The target is a DUF192 domain-containing protein from Aquimonas.

Target sequence: MSVFRYRNGSVHCARRGLLLARAAQPQGFAARARGLLGRSRLDPQEALWFDRCSAVHMFGMRMSIDLVFLRAGEVIRLCEDLRPYRFRACAGADASLELAAHQIQALGLRLGDQLEFREHENLQ

Starting binder sequence: MTEFERAAREAGIPIPSAEGDGAEELMFERLMRRKYEEYRAAGLVERMSPRETFRQLLLDLRHANINQ

Structure prediction before any mutation:
């Protein structure tokens, strides 16, 4: 039985439509604590969405990421090219989204964008 | 040097200083100290090596809610 459980889905933007086709929400302590630890790359279509998250550290990470903080789906902070051994927090955030480095620019994400996680029907 | 600082050094965890680091690094240091004190109050520090303590501490803080 796997300790690492995920809700699989996609991330959509009210302004831009589908942004990230292979998104997941880690479920439970183990999957949330692991996050992207051990990864040395992340595909442009991949993302992790963490509910109840307003702070992230990069200790143990083997790659840079882009990090987005959300409040009720609204982008309230964008952190580009967050390197290993850094820490970022955002008061008022209720979720975070972790992307491949440089995806904030590639996807044209802006402060104020409204994002939604849509769970895949087959995995509900 | 505090117990926290000694344990962090033994665990190989860099601790920011006000001299050379920014506000977010100092905030993270405060969160680590608070979590360490929670472990100490629960009697866990006495049962774990510094490395075990900081490994667990970093896992607990991996994706945290700072408004808790």
């Amino acid at each position: 039985m796997s300790v690492f459980r995920y809700r699989n889905g996609s991330v959509h933007c009210a302004r831009r439509g589908l942004l990230l086709a292979r998104a997941a929400q880690p479920q439970g302590f183990a999957a949330r604590a692991r996050g992207l630890l051990g990864r040395s790359r992340l595909d442009p279509q991949e993302a992790l969405w963490f509910d109840r998250c307003s702070a992230v550290h990069m200790f143990g990470m083997r790659m840079s990421i882009d990090l987005v903080f959300l409040r009720a789906g609204e982008v309230i902070r964008l952190c580009e090219d967050l390197r290993p051994y850094r820490f970022r927090a955002c008061a008022g955030a209720d979720a975070s989204l972790e992307l491949a480095a440089h995806q904030i620019q590639a996807l044209g994400l802006r402060l104020g964008d409204q994002l939604e996680f849509r769970e895949h029907e087959n995995l509900q | 040097m505090t117990e926290f600082e000694r344990a962090a050094r033994e665990a190989g965890i860099p601790i920011p200083s006000a001299e050379g680091d920014g506000a977010e690094e100092l905030m993270f240091e405060r969160l680590m100290r608070r979590k360490y004190e929670e472990y100490r109050a629960a009697g866990l520090v006495e049962r774990m090596s510094p490395r075990e303590t900081f490994r667990q501490l970093l896992l607990d803080l991996r994706h945290a809610n700072i408004n808790q």

Every complex described here is a computed model, and every binding outcome is a prediction drawn from those models, not a measurement.

The first design mutates the binder with F28Y and D60I, and predicted binding is much weaker. F28, in helix 2, lies against target H57, F59 and F87; tyrosine loses the F59 contact, perhaps because its hydroxyl suits this aromatic patch poorly. In helix 3, I60 rests on target F29, which D60 only grazes. Either mutation could be responsible, and the starting binder remains the incumbent.

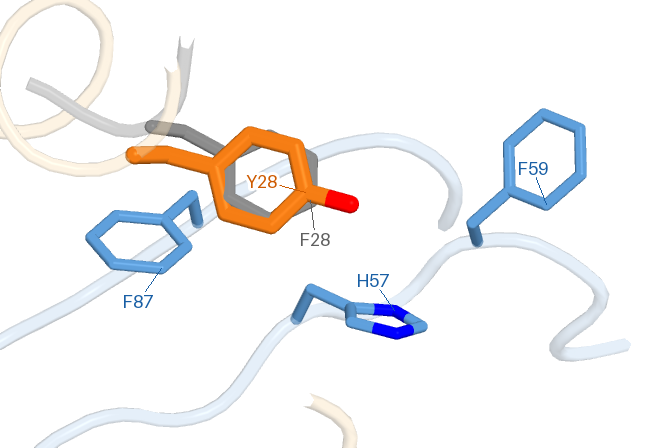
F28Y beside target H57, F59 and F87, with the old side chain in gray, the new one in orange and target residues in blue. Each close-up shows one of several predicted models, with close polar atoms joined by dashes; a bond that most other predictions lack is treated as absent in the text.

E24K with I66V is predicted to be severely damaging. E24, in helix 2, forms salt bridges with target R77 and R88 and hydrogen bonds to the backbone of target A89. Lysine gives these up and brings a positive charge near R77, the likely cause. V66, in the C-terminal loop, keeps its backbone bond to target S54 and adds contact with A55.

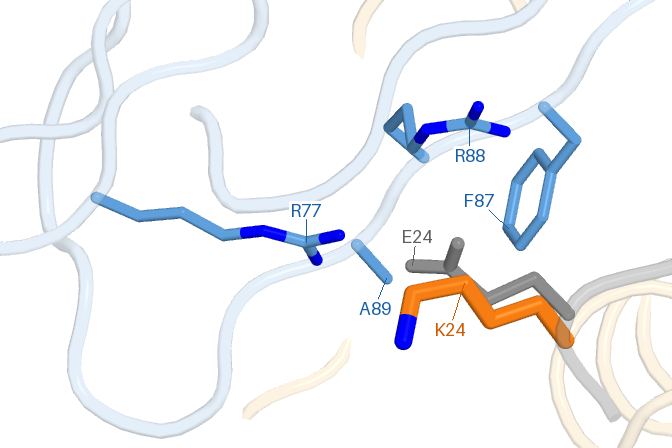
E24K with target R77, F87, R88 and A89.

G22D and E25D together are predicted to strengthen binding. Loop residue G22 has no lasting contact, whereas aspartate pairs with target R86 and R88. In helix 2, D25 preserves the salt bridge to R86 and gains a hydrogen bond to the backbone of target F87. Added negative charge plausibly suits this arginine-rich surface. Both mutations are carried forward in the new incumbent.

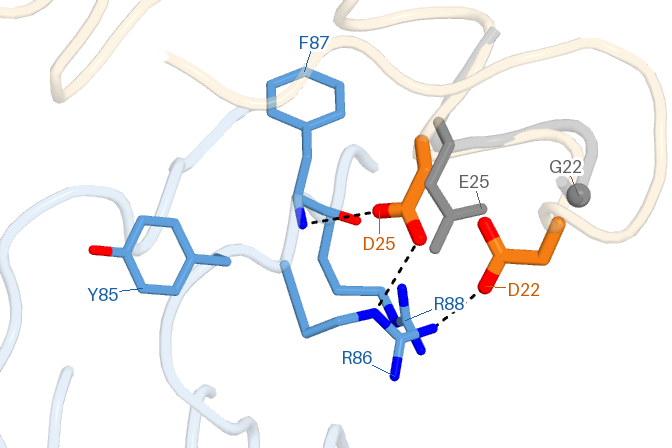
G22D and E25D with target Y85, R86, F87 and R88.

With E24H and D25E, predicted binding is weaker than the incumbent's. Histidine hydrogen bonds to target R77 and lies against F87 and R88, but the salt bridges and A89 bond of E24 are gone, and binder D22 loses its pairing with R88. E25 makes the same contacts as D25, so the missing charge at 24 is the likelier explanation.

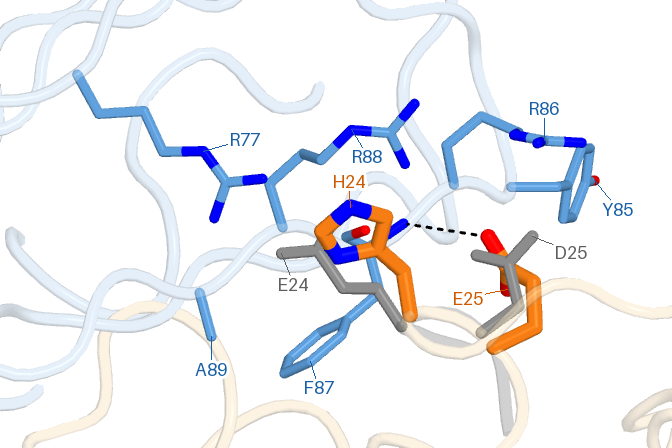
E24H and D25E with target R77, R86, F87, R88 and A89.

F28N plus I66N is predicted to weaken binding sharply. The model cannot place this binder reliably, so there are no new contacts to interpret. A small polar asparagine would be a poor substitute for the F28 ring among target H57, F59 and F87, though a contribution from N66 cannot be excluded.

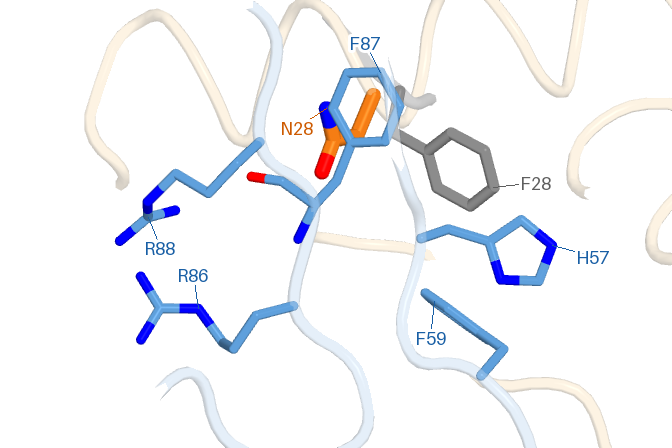
F28N laid onto the incumbent's pose, near target H57, F59 and F87.

The next design carries H63E and N65K, both in the loop after helix 3, and its predicted binding is far weaker. H63 nestles against target F50, C53 and V56 and hydrogen bonds to E98 and the R32 backbone. Glutamate, which E98 would be expected to repel, touches target F29 instead. K65 trades a hydrogen bond to target S54 for contact with A55. The binder also shifts position, losing contacts at its own P14, L31 and A64.

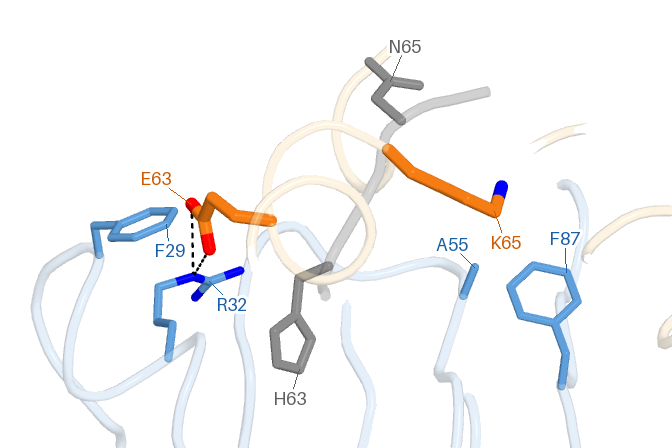
H63E and N65K with target F29, R32, A55 and F87, the old binder laid onto the new pose.

Combining P14D with R62L is predicted to be highly damaging, and no dependable binding arrangement emerges. In the incumbent, loop residue P14 rests on target F59 and Y85, while R62 of helix 3 lies along target A33, L37 and H57 and bonds to the A33 and H57 backbones. Aspartate puts charge by an aromatic surface, and leucine lacks side-chain hydrogen-bond donors; either could be costly.

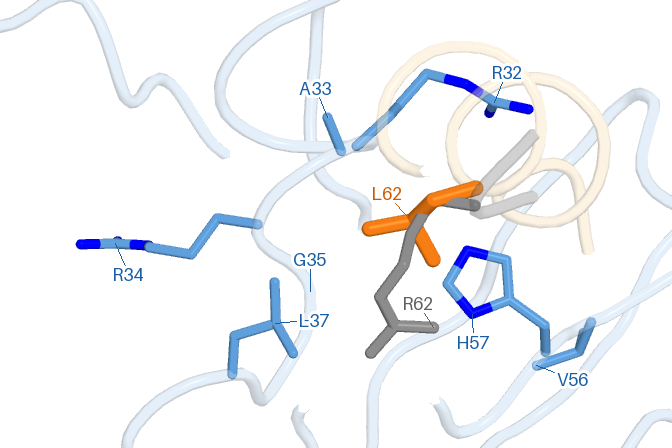
R62L laid onto the incumbent's pose, near target A33, L37 and H57.

D22E with I66Y leaves predicted binding essentially unchanged, and the incumbent stands. E22 keeps the charge of D22 but not its salt bridges to target R86 and R88. Y66 retains the backbone bond to target S54 and adds contact with A55. Gain and loss may cancel, or negative charge near the arginines may suffice without a fixed pairing.

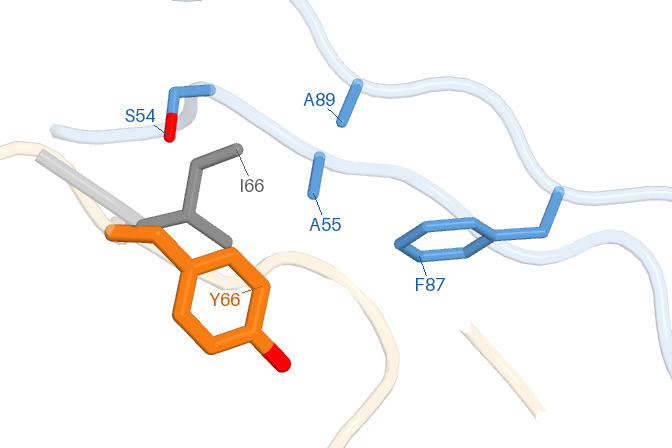
I66Y with target S54, A55, F87 and A89.

Predicted binding is much weaker for L58H with D60S, both in helix 3. Like leucine, H58 sits against target H57 and F59 and bonds to H57 through its backbone, while S60, like aspartate, only skims target F29. The contacts do not explain the drop. A more polar residue at 58 and lost charge at 60 are both candidates.

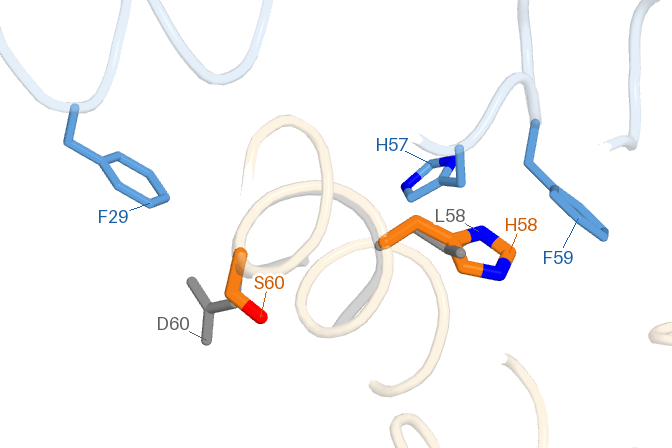
L58H and D60S with target F29, H57 and F59.

The helix 2 pair E24D and D25M is predicted to be advantageous. D24 keeps the salt bridge to target R77 and the bond to the A89 backbone, giving up the R88 salt bridge but gaining contact with F87. M25 replaces polar bonds to target R86 and F87 with packing against them, and binder M27 now reaches target A89. With D22 already pairing with R86, a nonpolar surface may be more useful at 25 than another acid. This design, which retains G22D, becomes the incumbent.

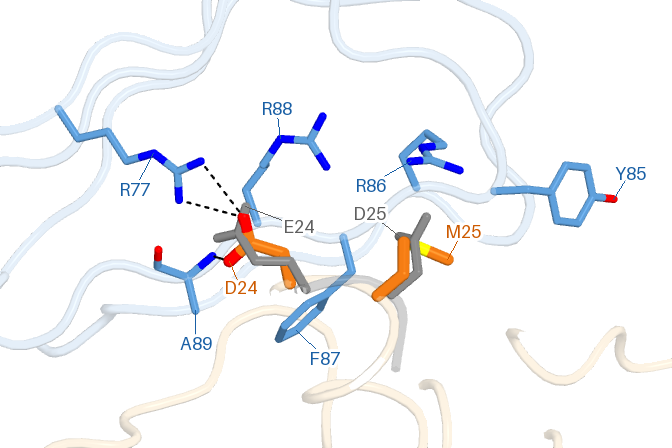
E24D and D25M with target R77, R86, F87, R88 and A89.

L31I and N67F are predicted to be tolerated, with no clear gain, and are not kept. In helix 2, I31 meets target F87 as leucine does. Near the C-terminus, F67 exchanges hydrogen bonds to the backbones of target G92 and A93 for packing on S54, A89, C90 and A91, apparently an even trade.

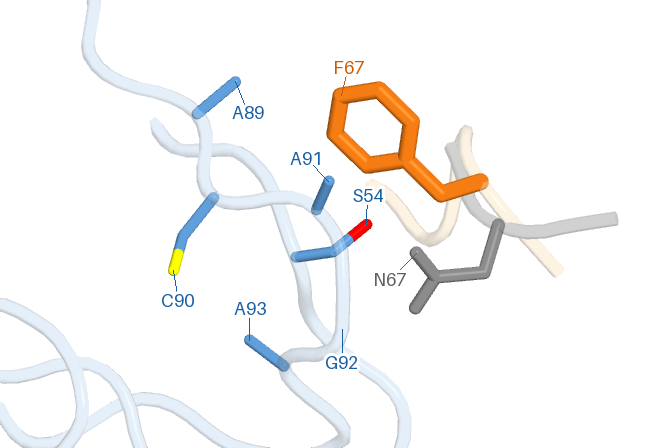
N67F with target S54, A89, C90, A91, G92 and A93.

L58N with A64N is predicted to weaken binding greatly. N58 still touches target H57 but loses F59, as does binder I13. N64 preserves the backbone-to-backbone bonds that A64 makes with target S54 and A55. The contact losses point toward position 58, where both polar replacements fit a need for hydrophobic cover over F59.

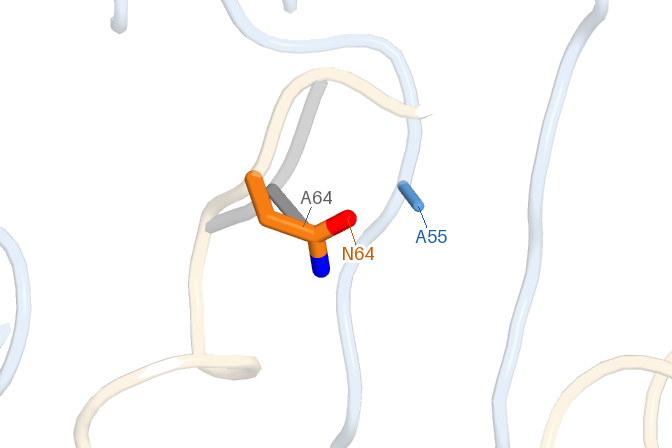
A64N beside target A55.

For D22W with N67H, predicted binding is again far weaker. Tryptophan forfeits the salt bridges to target R86 and R88 without finding a stable contact. H67 touches target A91 but drops the bonds to G92 and A93, and binder I13 and P14 leave target F59. Since F67 also loses those bonds without evident cost, suspicion falls more on position 22.

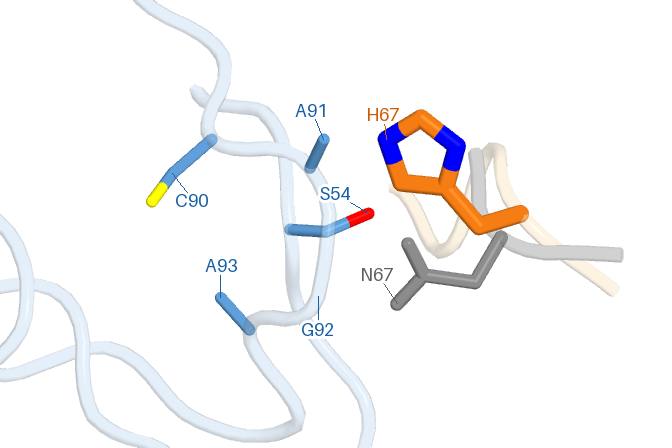
N67H with target S54, C90, A91, G92 and A93.

D21Y with A64I makes little difference to predicted binding, so the incumbent stays. Loop residue D21 has a salt bridge to target R86, whereas tyrosine has no regular partner. I64 maintains the backbone bonds to target S54 and A55 and adds packing on A55. The acid at 21 looks dispensable, unless I64 is compensating.

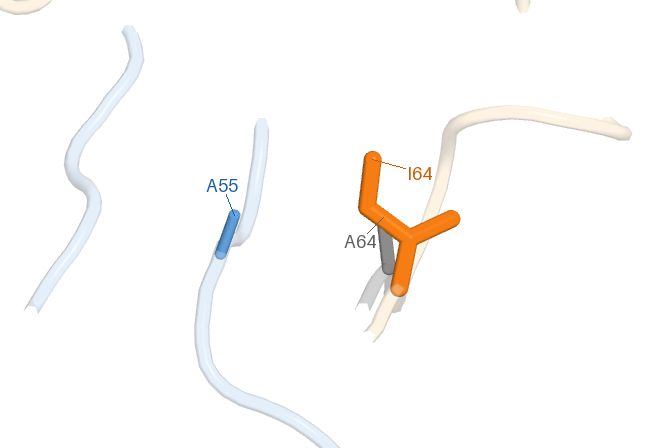
A64I beside target A55.

D22A and D60V together are predicted to be very damaging. A22 loses the pairing with target R86 and R88, although binder D21 picks up R88, and binder D24 loses its bond to target A89. V60 gains contact with target F29, as I60 does, without rescuing the design. Each mutation removes a negative charge, and their effects cannot be separated.

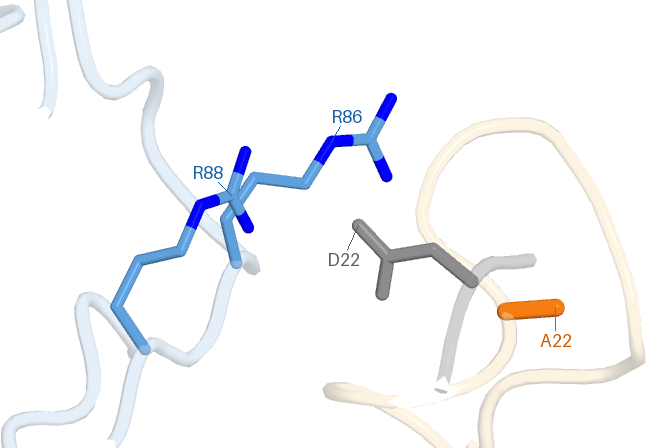
D22A with target R86 and R88.

With G20N and D24E, predicted binding is about the same, and neither is adopted. Loop position 20 makes no lasting contact before or after. E24 regains the salt bridge to target R88 while binder D22 loses it. Either acid seems to serve at 24, which hints that M25 accounts for the earlier gain.

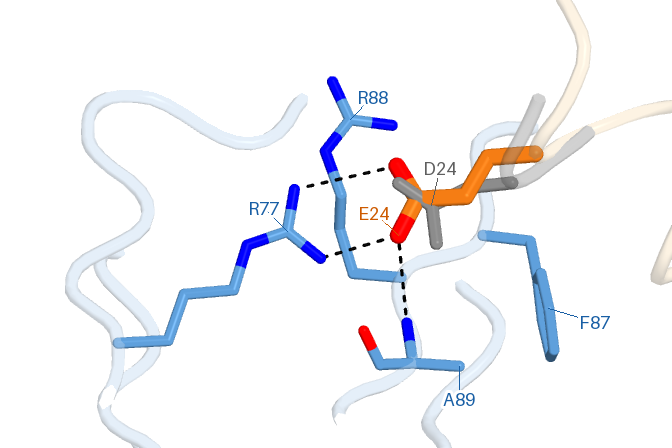
D24E with target R77, F87, R88 and A89.

Much weaker binding is predicted for D22N with R62N. N22, similar in shape to aspartate but neutral, merely brushes target R88. N62 keeps a bond to the target A33 backbone but loses the bond to H57 and the contact with L37, probably because it is too short. Both changes could contribute.

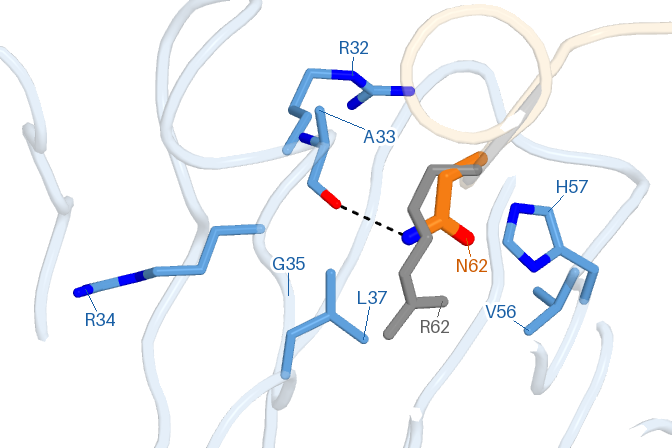
R62N with target A33, L37, V56 and H57.

L61I with R62Y, in helix 3, is predicted to weaken binding substantially. Position 61 hardly meets target H57 with either side chain. Y62 lies against target A33, L37 and H57 but loses arginine's hydrogen bonds to the target backbone, and binder L59 loses contact with A33. Bulk alone does not seem to replace arginine here.

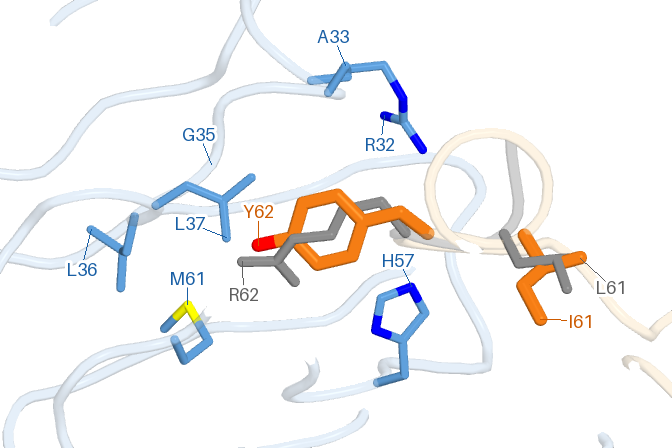
R62Y and L61I with target A33, L37, H57 and M61.

The best design overall is the incumbent carrying G22D, E24D and E25M relative to the start, with position 25 changed by way of aspartate. Its predicted binding is stronger than the starting binder's, and its interface is modeled with confidence.

Final binder sequence: MTEFERAAREAGIPIPSAEGDDADMLMFERLMRRKYEEYRAAGLVERMSPRETFRQLLLDLRHANINQ

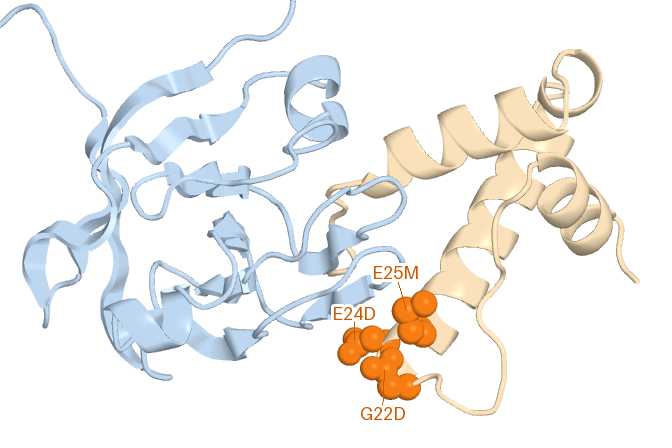
The final complex, with the target in pale blue, the binder in pale orange and side chains that differ from the start as orange spheres.

Because the mutations come in pairs, preferences at single positions are inferences. The predictions favor acids at binder positions 22 and 24, facing target R77, R86 and R88, with methionine at 25 against target R86 and F87. They favor hydrophobic cover over target H57, F59 and F87, led by binder F28 and L58 and supported by I13, P14, M27 and L31. They also favor keeping binder R62, which bonds to the backbones of target A33 and H57, and binder H63, which sits among target F50, C53 and V56 and bonds to E98.

Binder positions 64 and 66 hold target S54 and A55 through their backbones and accept larger hydrophobic side chains; 20, 21, 31 and 67 also show some latitude. The predictions argue against neutral residues at 22, neutral or positive ones at 24, more polar ones at 28 or 58, and replacing R62 or H63. Binder D60 also merits caution: it scarcely contacts the target, yet every design that replaces it is predicted to bind much more weakly.